Q: An arginine on a helix of the bacterial toxin HicA sits amid the side chains of a nanobody designed against it. Numbering runs sequentially along each chain.

The target, HicA: MPSVAKILAQMRANPSNIRYEDLAKVCEHNFGPPRTSGGSHAVFKTPWPGDPRVNIQNDHGKAKPYQVRQVLAAIEKKEAAQ

The starting nanobody: EVQLLESGGGEVQPGGSLRLSCAASGFTFSSYDMSWYRQAPGKQREWVSTIFKGGVKIYAESVKGRFTISRDNAKNTLYLQMSSLRAEDTAVYYCAKENPDNTNSDDDADSWGQGTLVTVKP

Structure prediction before any mutation:
Amino acid sequence: MPSVAKILAQMRANPSNIRYEDLAKVCEHNFGPPRTSGGSHAVFKTPWPGDPRVNIQNDHGKAKPYQVRQVLAAIEKKEAAQ
Amino acid sequence: EVQLLESGGGEVQPGGSLRLSCAASGFTFSSYDMSWYRQAPGKQREWVSTIFKGGVKIYAESVKGRFTISRDNAKNTLYLQMSSLRAEDTAVYYCAKENPDNTNSDDDADSWGQGTLVTVKP
Repeated sequence: MPSVAKILAQMRANPSNIRYEDLAKVCEHNFGPPRTSGGSHAVFKTPWPGDPRVNIQNDHGKAKPYQVRQVLAAIEKKEAAQ
Repeated sequence: EVQLLESGGGEVQPGGSLRLSCAASGFTFSSYDMSWYRQAPGKQREWVSTIFKGGVKIYAESVKGRFTISRDNAKNTLYLQMSSLRAEDTAVYYCAKENPDNTNSDDDADSWGQGTLVTVKP
């Protein structure tokens, strides 16, 4: 099972072809358990109002590349506030 | 209709710099996340950088520290400042308007420009 650090490196190298379960692990590590979780999507709370939001969708086991980029942006914003 | 017109490409030597521009029209520019992509001959298009409507910027690892994305919402223009250019940066660079609903994007943006060629001489 890949670590959060390994998944983040993969996302930064190429946001395409990232597994949904891997993206969900990164989101949970950074933002806690999802507020809403269905079979096909999960929504995570951020410490700020509005954008970027953290909403991810399962597309036949893969994450959508745009949502991978939104997660990276959210992590960047969280780290910048530190 | 959405139009995205890239400019600023050209030939440079290794270590050189270029600034790409993308003039946007036909949509509310400030309401959309914007990206640069590139495609080298015989290769798949690859993501380079995204600037979100809130101002957050993210970069592919291969260009981080060398490229800077920016936008001027008053001029409806997206920029990519490229420095420390390398031969592997040779590609057609595309401006892209991202989908605001964040659905079903397989690295296919909502709209694309025609591209501007950047050639880094050997």

How do they meet?

A: No experimental data stand behind these structures or binding outcomes; all are predictions. That arginine, target R69, is surrounded by binder Y37, W47, T50, F52, I58 and E98. Nearby, binder D33 and E98 meet target Y66. Mutations are made in the template, meaning the best nanobody so far.

Q: The first design combines N99D, T103R and N104S in CDR3. Binder N99 grazes target Y66, T103 target Q57 and K64, and N104 target K64. Is it predicted to bind less or more avidly than the template?

A: About equally. D99 still grazes target Y66 and R103 target K64, while S104 has no lasting contact. These residues seem peripheral, and the template stays.

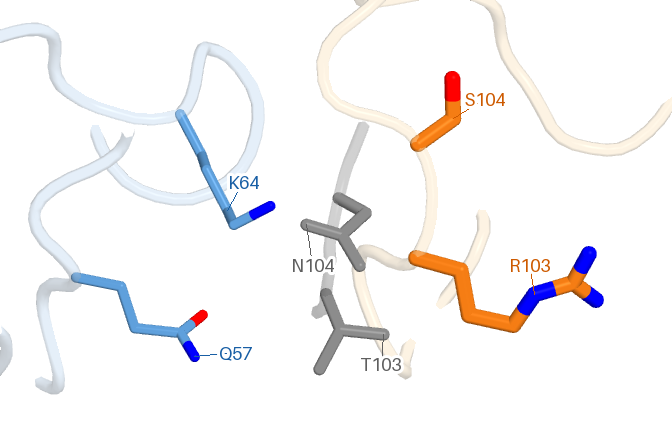
T103R and N104S with target Q57 and K64, showing old side chains in gray, new ones in orange and target residues in blue. Throughout, dashed lines are the polar contacts of just the one model drawn; a bond that most other predictions lack is treated as absent in the text.

Q: In CDR3, N102 brushes target Q57. Would N102D bind more weakly than the template, or more strongly?

A: Probably neither; the prediction is roughly equal. The aspartate only skims target K64, apparently too loosely for their opposite charges to help.

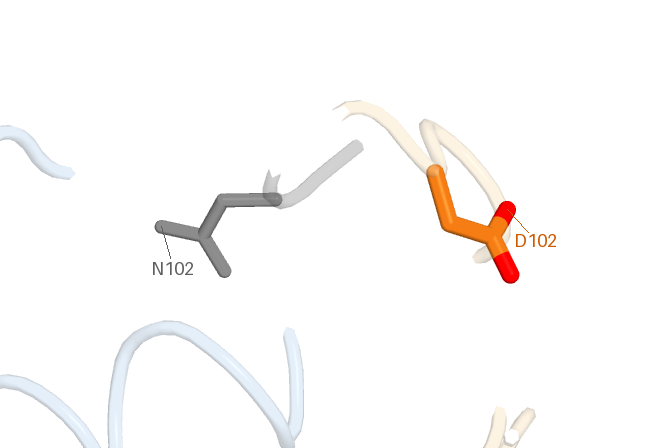
N102D, with the old binder laid onto the new pose.

Q: In CDR2, I58 rests against target R69, L72 and A73. Is I58V a gain-of-affinity mutation?

A: No, it reduces predicted affinity. No reliable pose emerges, but valine is a carbon shorter and may leave this patch of helix poorly covered.

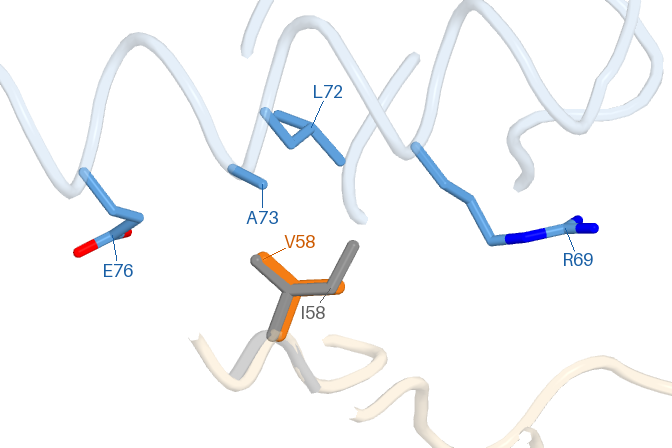
I58V with target R69, L72, A73 and E76.

Q: S105, in CDR3, just reaches target K64. Does S105Q reduce affinity?

A: No, computed affinity stays about level. Glutamine makes the same faint contact, suggesting its extra length adds little. Elsewhere, binder K64 comes near the likewise positive target R12.

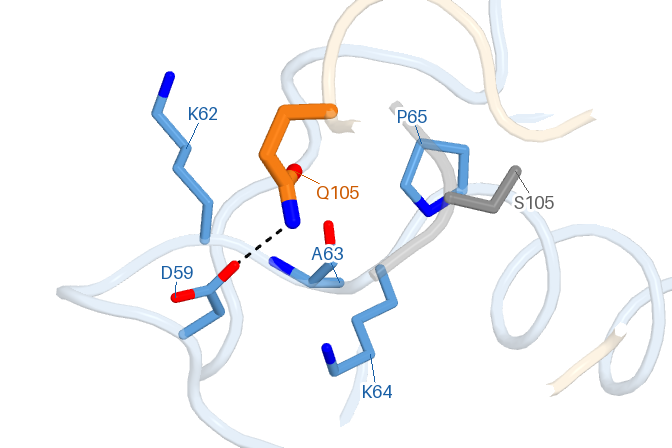
S105Q with target D59, K62, A63, K64 and P65.

Q: N102W puts a large aromatic group where asparagine brushes target Q57. Should I expect it to boost binding?

A: No, expect a decline. The variant cannot be placed with confidence; perhaps tryptophan is too bulky or hydrophobic for this part of the loop.

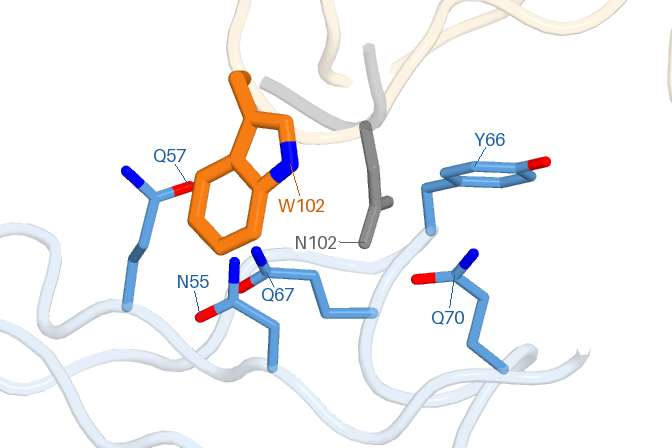
N102W laid onto the earlier pose, with target N55, Q57, Y66, Q67 and Q70.

Q: N102R gives that same position by target Q57 a positive charge. Is binding predicted to be less or more avid?

A: About equally avid. R102 skims target K64 and P65. Binder T103 now leans on target D59, and binder N104 lies against target N17, hydrogen-bonding to its backbone. These contacts bring no evident gain, and position 102 seems to tolerate either charge.

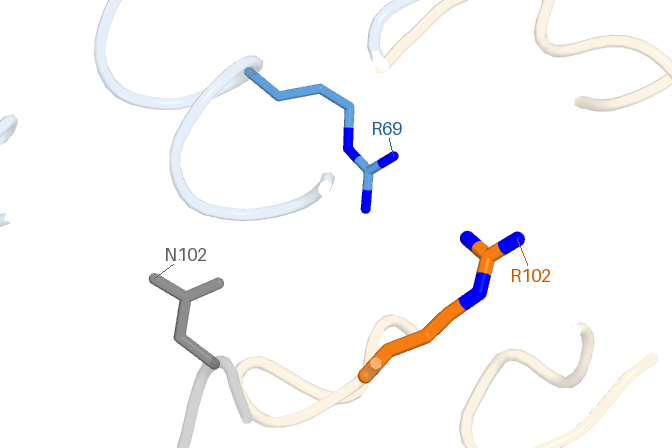
N102R with target R69.

Q: Next come K57T in CDR2 with P100M and T103P in CDR3. Of these positions, only T103 reaches the target, lightly, at Q57 and K64. Would binding be weaker or stronger?

A: Much weaker, by prediction, with no dependable pose. Removing one proline and adding another could reshape CDR3, but this design cannot separate the mutations' effects.

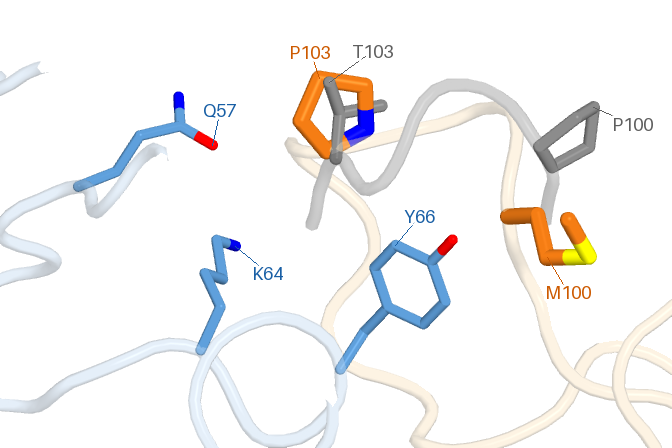
T103P and P100M with target Q57, K64 and Y66.

Q: V56 in CDR2 lies against target A73 and K77. In CDR3, N102 brushes target Q57 and D107 rests on target P65. Is V56A with N102H and D107R a gain-of-affinity combination?

A: No, predicted affinity falls sharply, and the new contacts are uncertain. Shrinking V56 may cost packing, and reversing the charge at 107 may disturb the loop, though neither is isolated here.

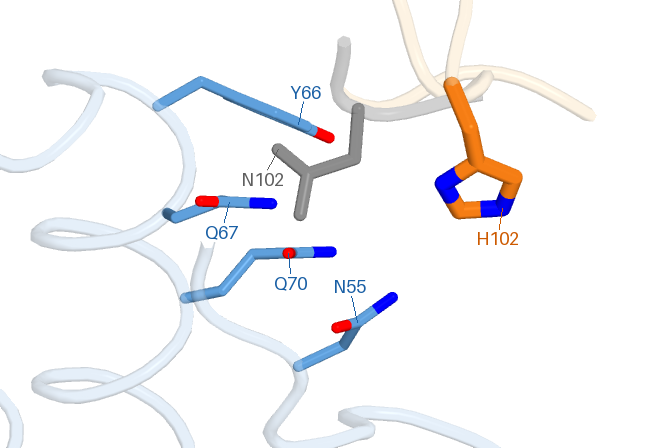
N102H laid onto the earlier pose, with target N55, Y66, Q67 and Q70.

Q: D106, in CDR3, has no regular partner on the target. Does D106E reduce affinity?

A: No, the prediction leaves it about as is. The longer acid approaches target D59, also negative, without an apparent penalty.

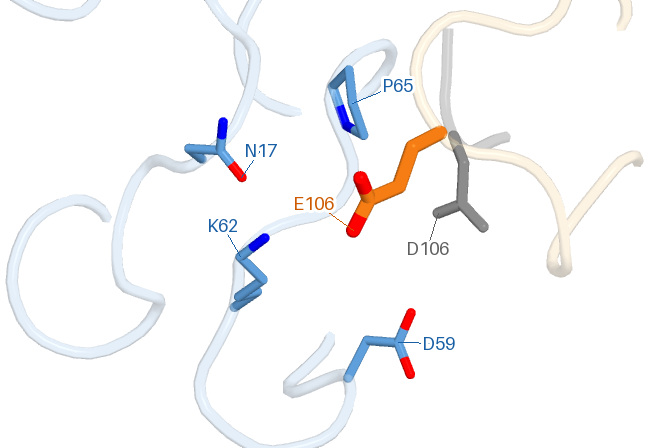
D106E with target N17, D59, K62 and P65.

Q: Consider V56I, E98V and N104W. V56 touches target A73 and K77, and N104 grazes target K64. E98, in CDR3, lies against target Y66 and forms a salt bridge with target R69. Should I expect a boost?

A: No, expect a steep decline. There is no trustworthy pose, but valine cannot form that salt bridge. This is a plausible cause, although the larger side chains at 56 and 104 may contribute.

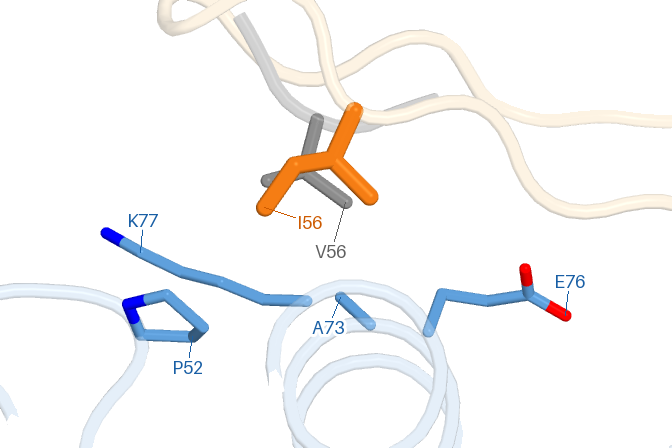
V56I with target P52, A73, E76 and K77.

Q: Now take T50D, T103P and D108G. T50, in CDR2, hydrogen-bonds to target R69. In CDR3, T103 skims target Q57 and K64, and D108 has no lasting contact. Is binding predicted to be less or more avid?

A: Far more avid, and this becomes the template. D50 presses against target R69 and forms a salt bridge with it, while P103 and G108 have no stable contacts. Binder V56 gains packing with target E76, and binder E61 with target R12. Binder F52 leaves target R69, and binder K64 nears the like charge of target R12. Pairing the arginine with a carboxylate instead of a hydroxyl is the likeliest benefit, but the mutations come together, so none can claim the credit.

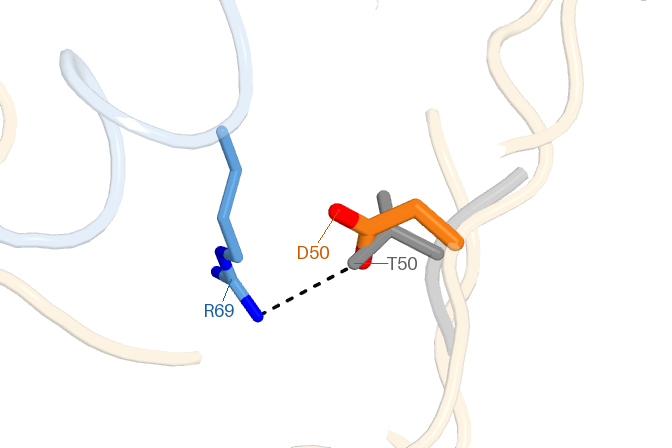
T50D with target R69.

Q: On this template, D50 pairs with target R69, V56 covers target A73, E76 and K77, and D107 meets target P65. Would D50Y, V56E and D107Q together bind more weakly or more strongly?

A: Much more weakly, the prediction says, with no clear pose. Tyrosine removes the charge facing target R69, and glutamate puts an acid near target E76. Either could hurt, as could losing binder D107.

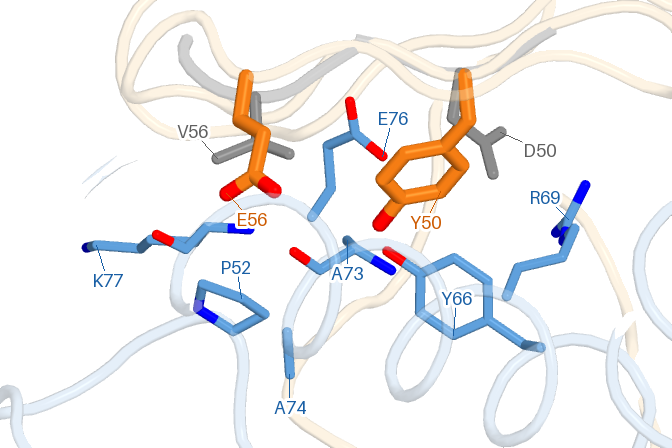
V56E and D50Y laid onto the earlier pose, with target residues including R69, A73, E76 and K77.

Q: P100, in CDR3, makes no consistent target contact here. Is P100M alone a gain-of-affinity mutation?

A: No, it greatly reduces predicted affinity. Methionine settles against target Y66, but binder D107 loses its packing with target P65. Proline restricts the backbone, so it may hold CDR3 in a shape worth more than the added contact.

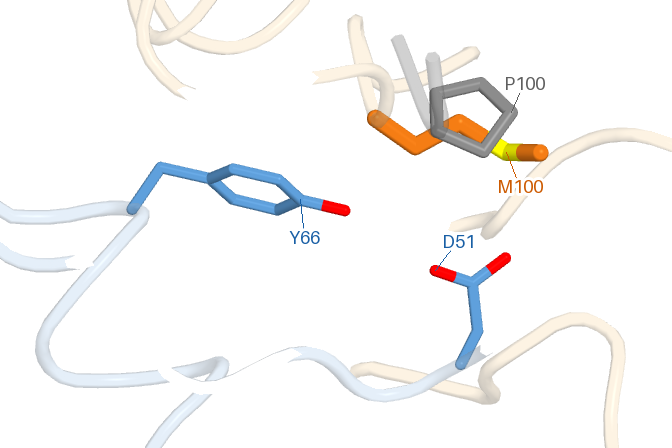
P100M with target D51 and Y66.

Q: Its neighbor N99 also lacks a lasting target contact in this template. Does N99D reduce affinity?

A: No, it raises predicted affinity, and D99 joins the template. It has no stable contact either, so its contacts do not explain the gain. Extra negative charge might suit the basic residues on this face of HicA. Any benefit seems to depend on context, since the first design includes N99D and shows none.

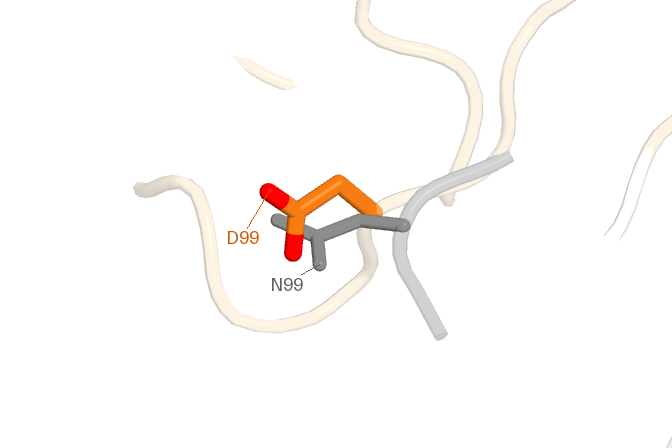
N99D in close-up.

Q: D107 now rests on target P65 and hydrogen-bonds to the backbone of target Y66. Should I expect D107S to boost binding?

A: No, expect a large decline. S107 instead makes a backbone hydrogen bond with target R69, and binder D50 loses its packing against that arginine. Aspartate is well suited to accepting a backbone hydrogen bond at the start of a helix, and the shorter, neutral serine probably cannot stand in here.

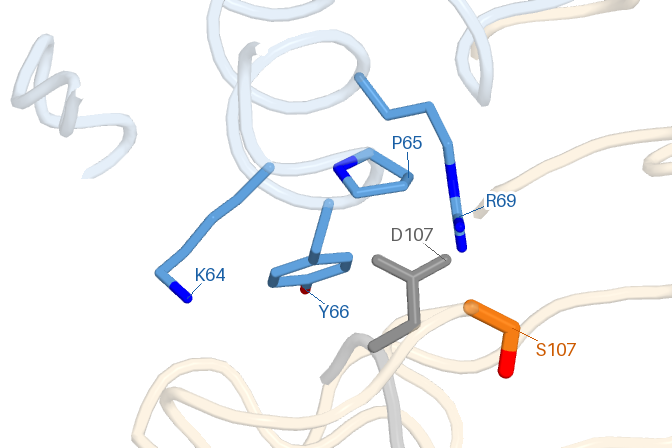
D107S with target K64, P65, Y66 and R69.

Q: Another design combines D50S, P100A and D107T. D50 pairs with target R69, P100 now lies against target Y66, and D107 holds target P65 and Y66. Is binding predicted to be less or more avid?

A: Far less avid. S50 hardly reaches target R69, A100 still meets target Y66, and T107 makes a backbone hydrogen bond with target R69. Binder V56 also loses target E76. Removing both acids probably matters, though their shares are unknown.

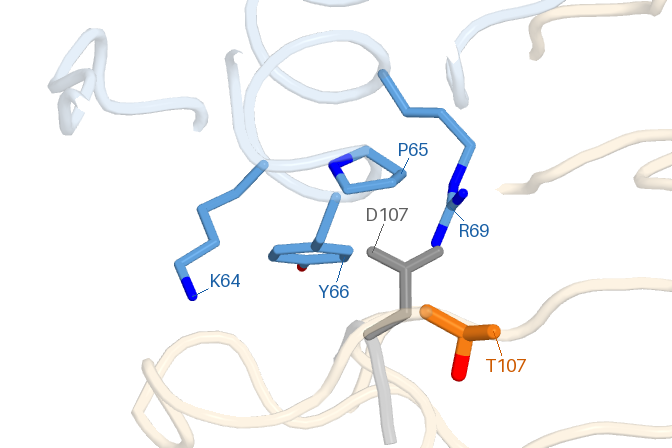
D107T with target K64, P65, Y66 and R69.

Q: E98 lies against target Y66 and forms a salt bridge with target R69. Would E98A bind more weakly than the template, or more strongly?

A: Much more weakly, as computed. Alanine keeps the contact with target Y66 but loses the salt bridge. Binder D107 takes up a salt bridge with target R69, while binder D50 loses its packing there. The replacement does not compensate, suggesting that the placement of acids around this arginine matters.

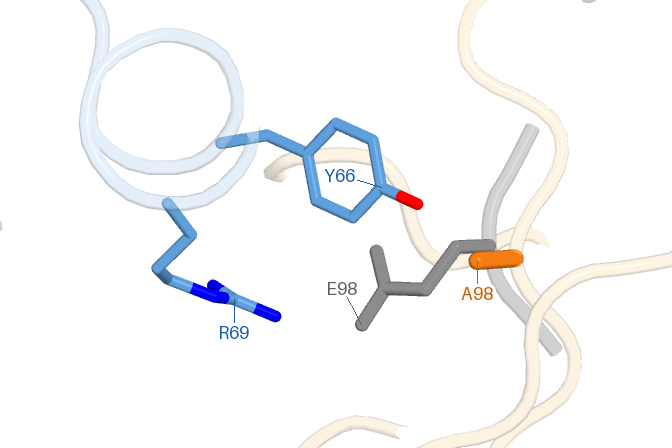
E98A with target Y66 and R69.

Q: I58 still sits against target R69, L72 and A73. Is I58L a gain-of-affinity mutation?

A: No, predicted affinity is about unchanged, so I58 stays. Leucine keeps target R69 and L72 but not A73. Binder F52 gains packing with target R69, and binder D107 with target Y66. Packing is lost between binder D50 and target R69 and between binder V56 and target K77, as is binder E61's backbone hydrogen bond with target R12. Set beside I58V, this suggests that size matters more than branching.

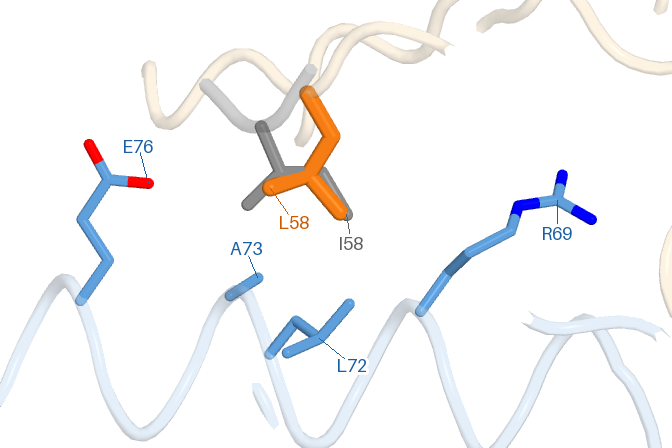
I58L with target R69, L72, A73 and E76.

Q: D50 pairs with target R69, D99 has no regular partner, and P100 touches target Y66. Does combining D50T, D99N and P100Y reduce affinity?

A: Yes, predicted affinity drops greatly. T50 only grazes target R69, and N99 has no stable contact. Y100 lies against target Y66 and Q70, while binder E98 loses its packing with target Y66. The lost salt bridge, the reversal of N99D and the missing proline could all contribute.

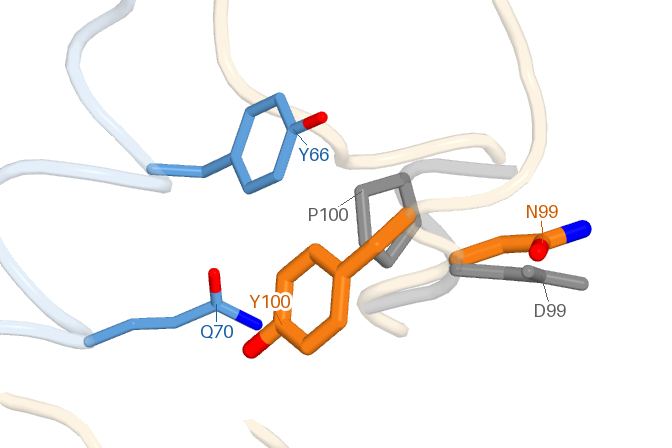
P100Y and D99N with target Y66 and Q70.

Q: Which design is best overall?

A: The one carrying T50D, N99D, T103P and D108G. It is predicted to bind far better than the start, with moderate confidence in its modelled interface.

Its sequence: EVQLLESGGGEVQPGGSLRLSCAASGFTFSSYDMSWYRQAPGKQREWVSDIFKGGVKIYAESVKGRFTISRDNAKNTLYLQMSSLRAEDTAVYYCAKEDPDNPNSDDGADSWGQGTLVTVKP

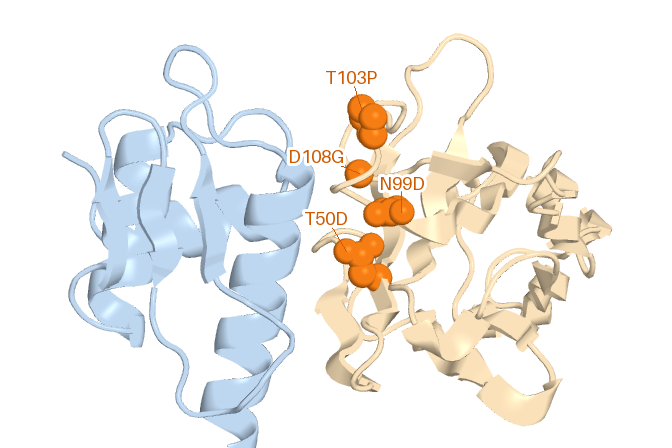
The final complex, with the target pale blue, the binder pale orange and side chains that differ from the start as orange spheres.

Q: What does this target want from a binder?

A: The predictions favor acids at binder positions 50 and 98 to pair with target R69, supported by a hydrogen bond from binder Y37 and packing from W47. The case for E98 rests on a single mutation, while D50 only ever changes in company. They also favor aspartate at 107, against target P65 and the Y66 backbone, proline at 100 and, in this setting, aspartate at 99.

Along the target helix, they favor isoleucine or leucine at binder position 58, with V56 packing beside it, though 56 is never varied alone. Binder D33 hydrogen-bonds to target Y66 and binder K53 pairs with target D51, but like Y37 and W47, these go untested.

They argue against removing the acids at 50, 98 or 107, shortening I58, trading P100 for a bulkier residue, or putting tryptophan at 102. The polar swaps tried from 102 to 106 make little predicted difference, and an added contact does not by itself signal a better design.